The target is an antibiotic biosynthesis monooxygenase from Microbacteriaceae: MIVEHALIPVGPGEEADFERAFAAARKLIESSPGFLGLTLSRGVEAPTTHLLIVQWENSRMVGAGFTISPAFRQWSTLLHDSYQQFPVVEHFSFIA

The starting binder is a nanobody, numbered sequentially rather than by an antibody scheme: EVQLVESGGGLVQAGGSLRLSCVASGIDFSRSALAWYRQPPGNERDWVATIGRKRSDYADSVKGRFTVSRDNAKNTLYLQMNSLEPEDTATYYCWDVYEDIWGQGTLVTVSS

The site is largely helical and spans two stretches of the target, E14 to L28 and P70 to S82. It offers acidic residues (E14, D17, D81), basic ones (R20, K27, R73), polar ones (Q74, T77) and nonpolar ones (A21, A24, L78). The binder meets it with all three CDR loops and part of its framework.

Every structure and effect on binding described here is a model's prediction, not a measurement. Each design is made from and compared with the reference, the best design so far, which is initially the starting nanobody.

## Design 1: R53Y

The binder's R53, in CDR2, forms a salt bridge with the target's E14 and hydrogen bonds with D81 and S82. With tyrosine here, the design ranks far worse, and the model cannot place it reliably. A neutral ring probably cannot replace a positive charge among these acidic residues.

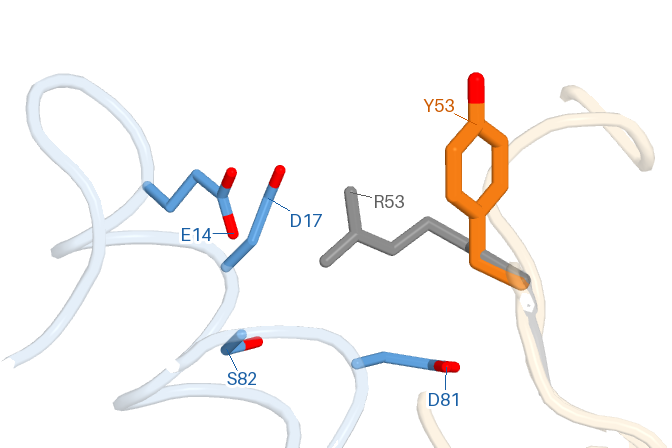
R53Y near the target's E14, D17, D81 and S82, with the old side chain gray, the new one orange and target residues blue. The close-ups each come from a single predicted structure, whose polar contacts are dashed; the description keeps to bonds found in a majority of the models.

## Design 2: A33G

The binder's A33, in CDR1, only grazes the target's L78. Removing its methyl group makes the design far more likely to bind, by the model, and it becomes the reference. G33 still hardly meets L78, but the binder's R31 gains a backbone hydrogen bond with the target's R20, and its Y37 and T50 engage Q74 more fully. Glycine may let the neighboring residues settle closer.

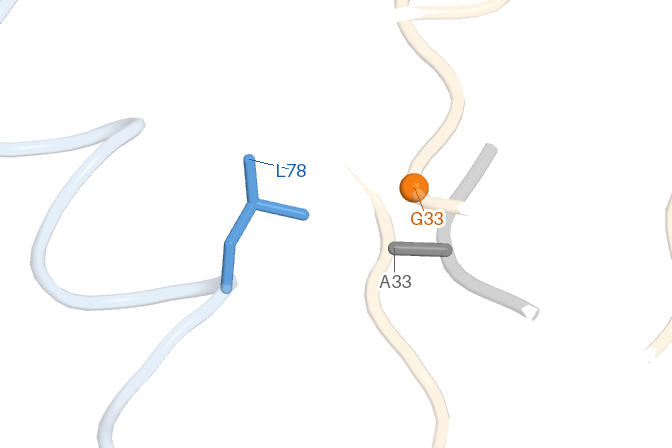
A33G beside the target's L78.

## Design 3: A35D and R55K

The binder's A35 brushes the target's Q74, while its R55 lies against H80 and D81, with a backbone hydrogen bond to the latter. Together the mutations rank far worse, leaving no dependable pose. Burying an acid at 35 could be costly, as could losing arginine's broad tip, but the effects cannot be separated.

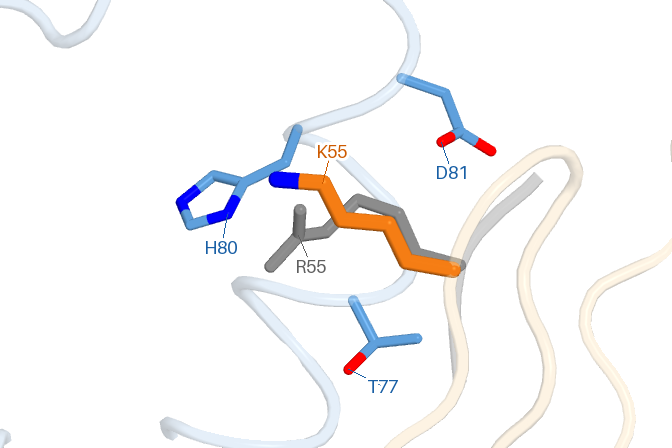
R55K with the target's T77, H80 and D81.

## Design 4: Y98M

In CDR3, the binder's Y98 rests across the target's R20, A21 and A24. The methionine version is much less likely to bind, by the model. M98 keeps only the contact with A21, and the binder's R31 and R55 lose backbone hydrogen bonds. A flat ring seems to cover this helix face better than a narrow, flexible chain.

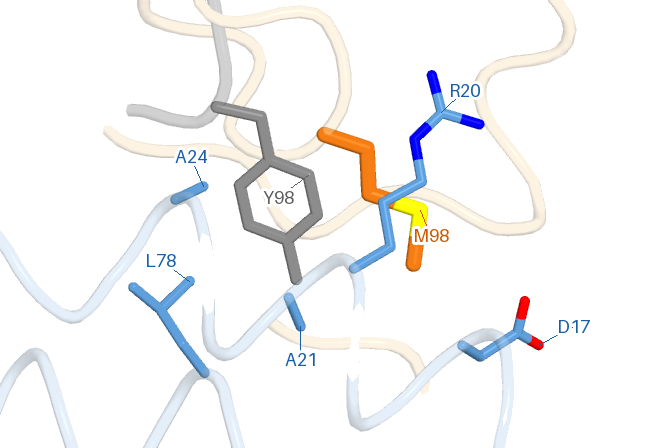
Y98M with the target's D17, R20, A21, A24 and L78.

## Design 5: A35Q

Glutamine replaces the binder's A35, which makes only light contact with the target's Q74. This design ranks far worse, and its placement is uncertain. Since both designs that enlarge position 35 fare badly, there may be little room here.

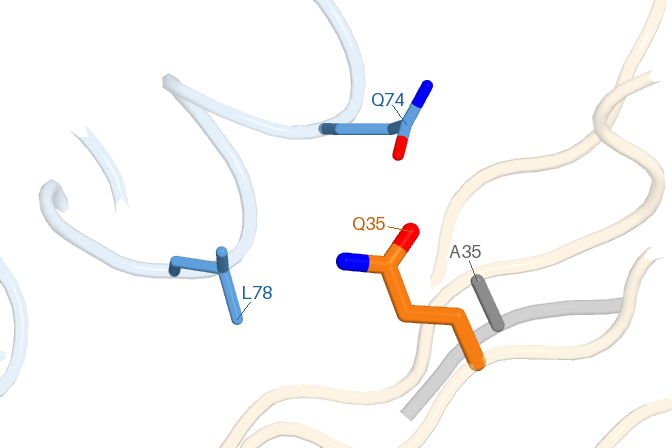
A35Q near the target's Q74 and L78.

## Design 6: G33M

The binder's G33, just within reach of the target's L78, becomes methionine. By the model, binding is far less likely, and no trustworthy complex emerges. Although methionine could in principle pack against leucine, it probably crowds a spot where even alanine ranks below glycine.

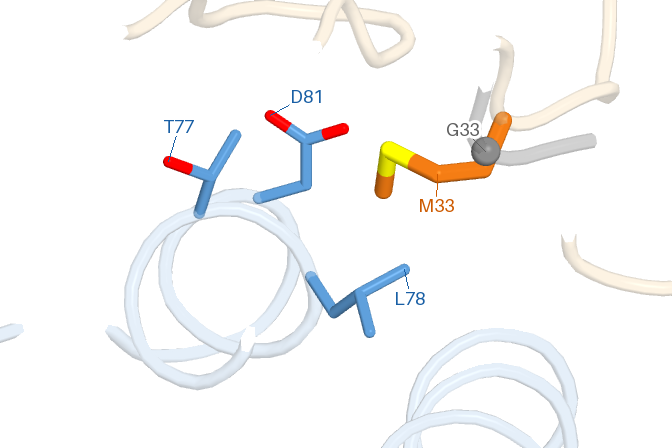
G33M with the target's T77, L78 and D81.

## Design 7: Y98R

Arginine takes the place of the binder's Y98, the ring covering the target's R20, A21 and A24. The result ranks far worse. R98 makes a salt bridge with D17 and still touches R20, but leaves both alanines, while the binder's R31 loses its hydrogen bond to R20. The new ion pair apparently cannot make up for the lost nonpolar packing.

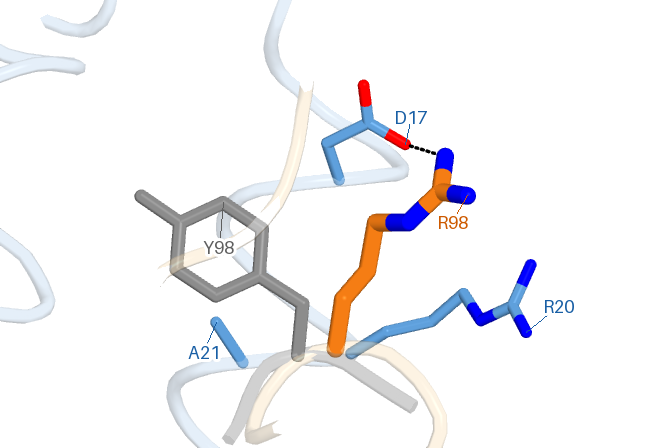
Y98R with the target's D17, R20 and A21, the old binder laid onto the new pose.

## Design 8: R53E

This mutation reverses the charge of the binder's R53, which contacts the target's E14, D81 and S82. The model finds the design much less likely to bind. E53 holds no lasting contact with the target, plausibly because the nearby acids repel it. Together with R53Y, this suggests that the positive charge matters.

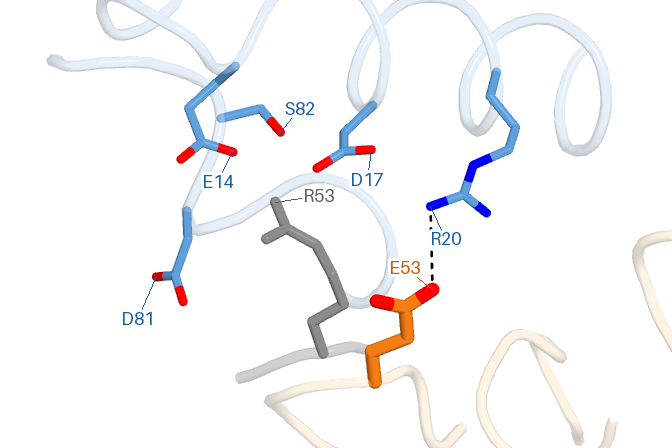
R53E with the target's E14, D17, R20, D81 and S82.

## Design 9: G33L

Leucine replaces the binder's G33, at the edge of contact with the target's L78. The design ranks far worse and has no reliable pose. Glycine now outranks alanine, methionine and leucine, which points to a lack of space or a need for glycine's backbone freedom.

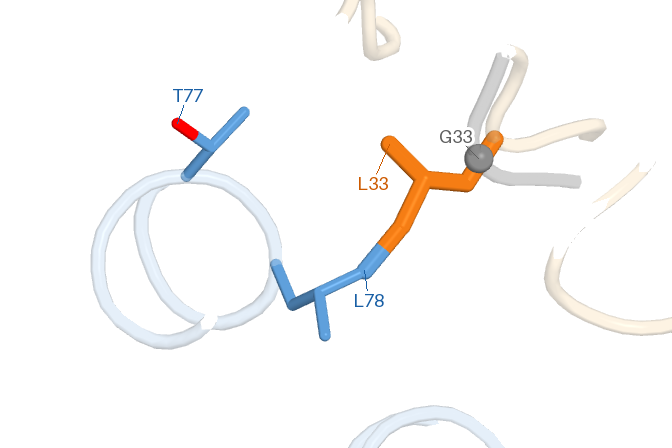
G33L beside the target's T77 and L78.

## Design 10: T50S

The binder's T50, in CDR2, hydrogen-bonds to the target's Q74 and sits against Q74, T77 and L78. Serine, just one methyl group smaller, ranks far worse. Of those contacts it keeps only T77, losing the hydrogen bond despite retaining a hydroxyl. Threonine's methyl probably both fills space and orients that hydroxyl.

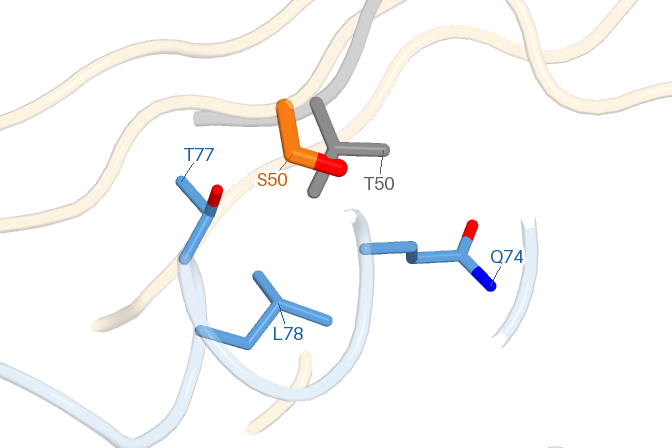
T50S with the target's Q74, T77 and L78.

## Design 11: R55I and Y98R

The binder's R55 contacts the target's H80 and D81, and its Y98 covers R20, A21 and A24. Changing both makes binding far less likely, by the model, which finds no convincing pose. Y98R is already very damaging alone, so this says little about R55I.

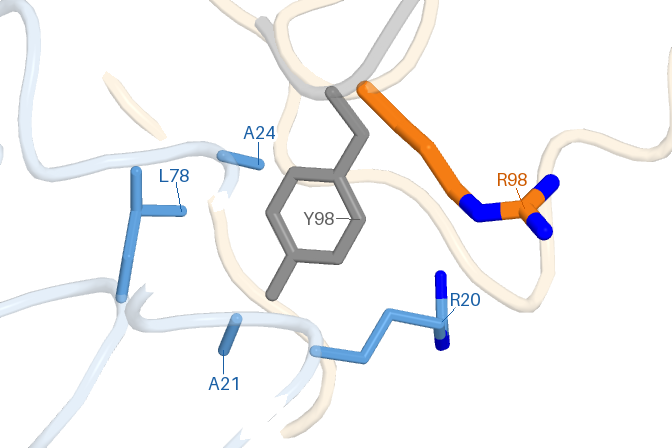
Y98R with the target's R20, A21, A24 and L78, the variant laid onto the earlier design's pose.

## Design 12: G52S

The binder's G52, in CDR2, skims the target's T77, L78 and D81. With serine, the design ranks worse. S52 touches T77 and hydrogen-bonds to its backbone and to D81, but the binder's Y37 and T50 lose packing against Q74. The new bonds may come at the expense of the fit nearby.

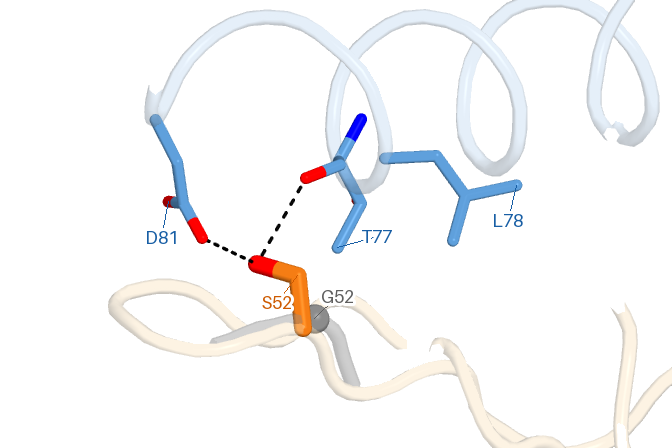
G52S with the target's T77, L78 and D81.

## Design 13: S56G and V97I

The binder's S56 lightly touches the target's T77. Its V97, in CDR3, rests on L78 and makes a backbone hydrogen bond with K27. The pair ranks better, and this design becomes the reference, keeping A33G. Both positions retain their partners, while the binder's T50 and R55 each lose a contact, so the contacts do not explain the gain. Isoleucine may fill more space or glycine may relax CDR2, but neither can be credited alone.

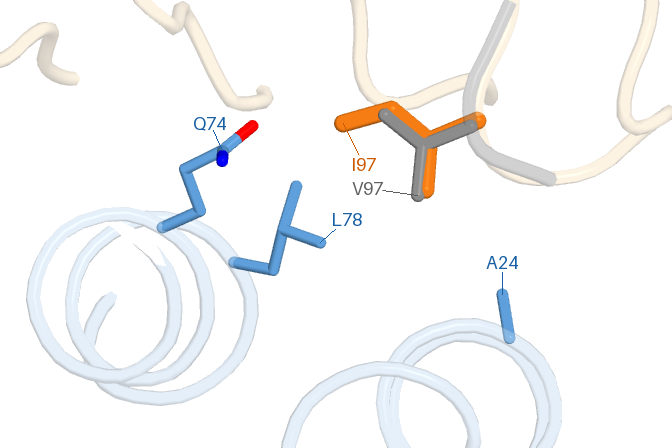
V97I with the target's A24, Q74 and L78.

## Design 14: G52H

Histidine replaces the binder's G52, which makes only glancing contact with the target's T77, L78 and D81. This design is more likely to bind, by the model, and takes over as the reference. H52 lies against T77 and L78 and hydrogen-bonds to the L78 backbone and to D81, although the binder's R53 and K54 give up backbone bonds to D81. Unlike serine, the ring covers L78 as well as making polar contacts, which may outweigh those losses. Serine was tried on an earlier reference, so the comparison is imperfect.

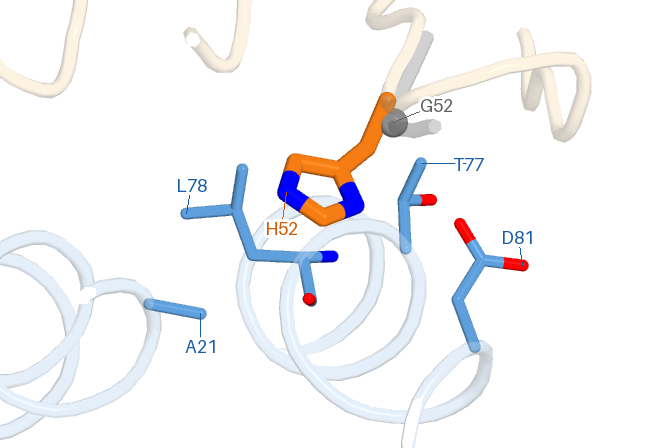
G52H with the target's A21, T77, L78 and D81.

## Design 15: Y98R

In the current reference, the binder's Y98 still spans the target's R20, A21 and A24. Arginine here ranks far worse, this time without a credible pose. The preference for tyrosine thus seems to persist through the changes elsewhere.

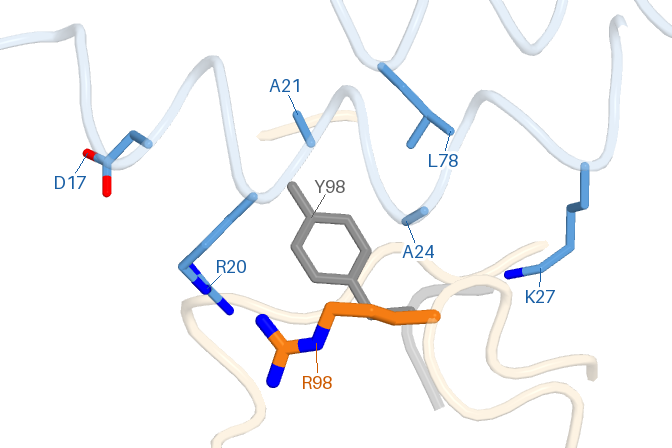
Y98R with the target's D17, R20, A21, A24, K27 and L78, the variant laid onto the earlier design's pose.

## Design 16: R31L and D57L

The binder's R31 forms a salt bridge with the target's D17 and a backbone hydrogen bond with R20, despite their like charges. Its D57 pairs with the target's R73. With leucine at both positions, the design is far less likely to bind, by the model, and cannot be placed with confidence. Removing salt bridges is a plausible cause, though either mutation could dominate.

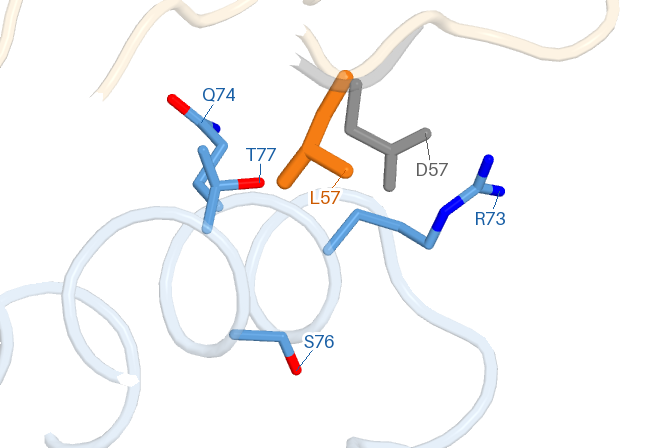
D57L with the target's R73, Q74, S76 and T77, the variant laid onto the earlier design's pose.

## Design 17: I51V

The binder's I51 has only marginal contact with the target's T77. Shortening it to valine leaves the ranking about the same, and the reference stays. V51 is equally peripheral, and although the binder's R53 and R55 shift some contacts, this side chain appears to contribute little directly.

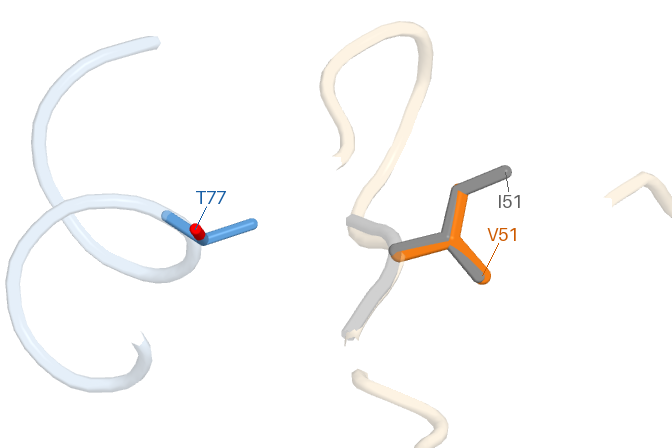
I51V beside the target's T77.

## Design 18: Y58Q and I97L

The binder's Y58 makes a backbone hydrogen bond with the target's R73. Its I97 makes one with K27 and leans on L78. The double mutant is about as likely to bind, by the model, and is not carried forward. Q58 and L97 preserve all these contacts, probably because backbone bonds depend little on the side chain and leucine is as nonpolar as isoleucine.

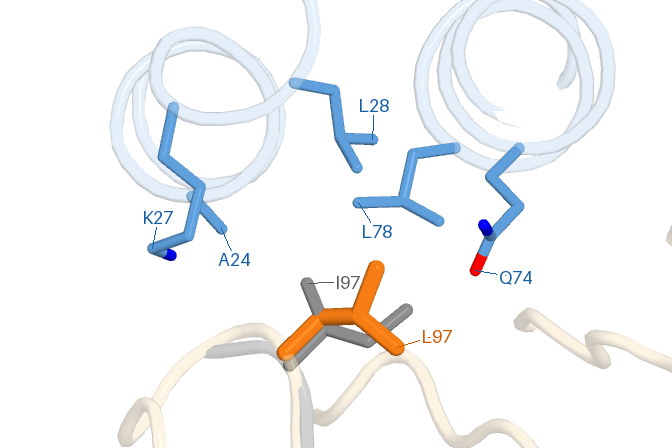
I97L with the target's A24, K27, L28, Q74 and L78.

## Design 19: H52K and R55F

The binder's H52 contacts the target's T77, L78 and D81, while its R55 lies along T77 and H80 and forms a salt bridge with D81. This combination ranks worse. K52 keeps the packing and backbone bond with L78 but loses T77 and D81, and F55 scarcely reaches the target. Weaker engagement of D81 at both positions may be responsible, even though the binder's R53 gains a salt bridge to it. Neither mutation is tested alone.

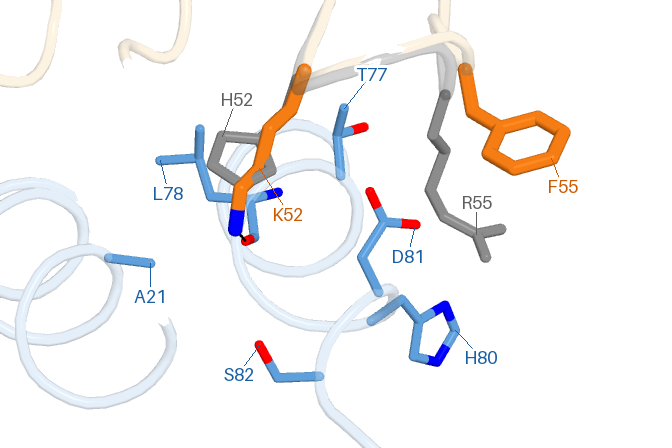
H52K and R55F with the target's A21, T77, L78, H80, D81 and S82.

## What the predictions favor

The best overall is design 14, which carries A33G, G52H, S56G and V97I. It ranks far better than the start and has a confidently predicted interface.

Its sequence is: EVQLVESGGGLVQAGGSLRLSCVASGIDFSRSGLAWYRQPPGNERDWVATIHRKRGDYADSVKGRFTVSRDNAKNTLYLQMNSLEPEDTATYYCWDIYEDIWGQGTLVTVSS

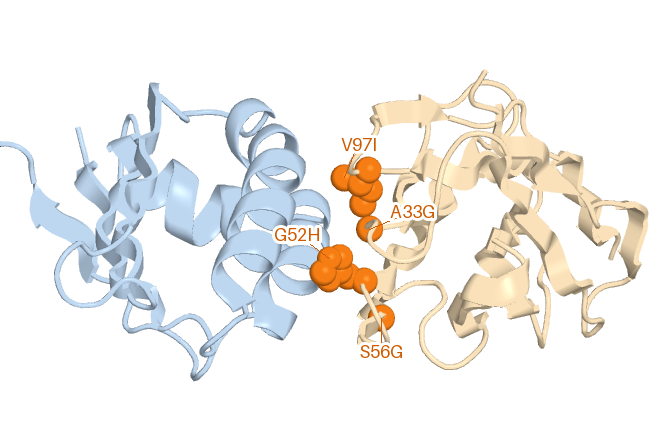
The final complex, with the target pale blue, the binder pale orange and side chains that differ from the start as orange spheres.

Around the target's Q74, T77 and L78, the predictions favor a close fit: glycine at binder position 33, alanine at 35, threonine at 50, and histidine at 52, where it also bonds to D81. Across the target's R20, A21 and A24, they favor tyrosine's flat ring at 98. Binder position 97 appears to suit a branched nonpolar side chain against the target's L78, while 51 and 58 tolerate the changes tried.

The charged parts of the site seem to want complementary charge, most clearly arginine at binder position 53, facing the target's E14, D17 and D81. The binder's R31, R55 and D57 pair with the target's D17, D81 and R73 respectively, but are changed only in combinations. Its framework residues Y37, W47 and D60, and W95 in CDR3, also make contacts and remain untested.

The predictions argue against adding bulk at 33 or 35, trimming T50, removing the positive charge at 53, or trading Y98 for a flexible chain. They also show that a new hydrogen bond or salt bridge can accompany a worse ranking when existing packing is lost.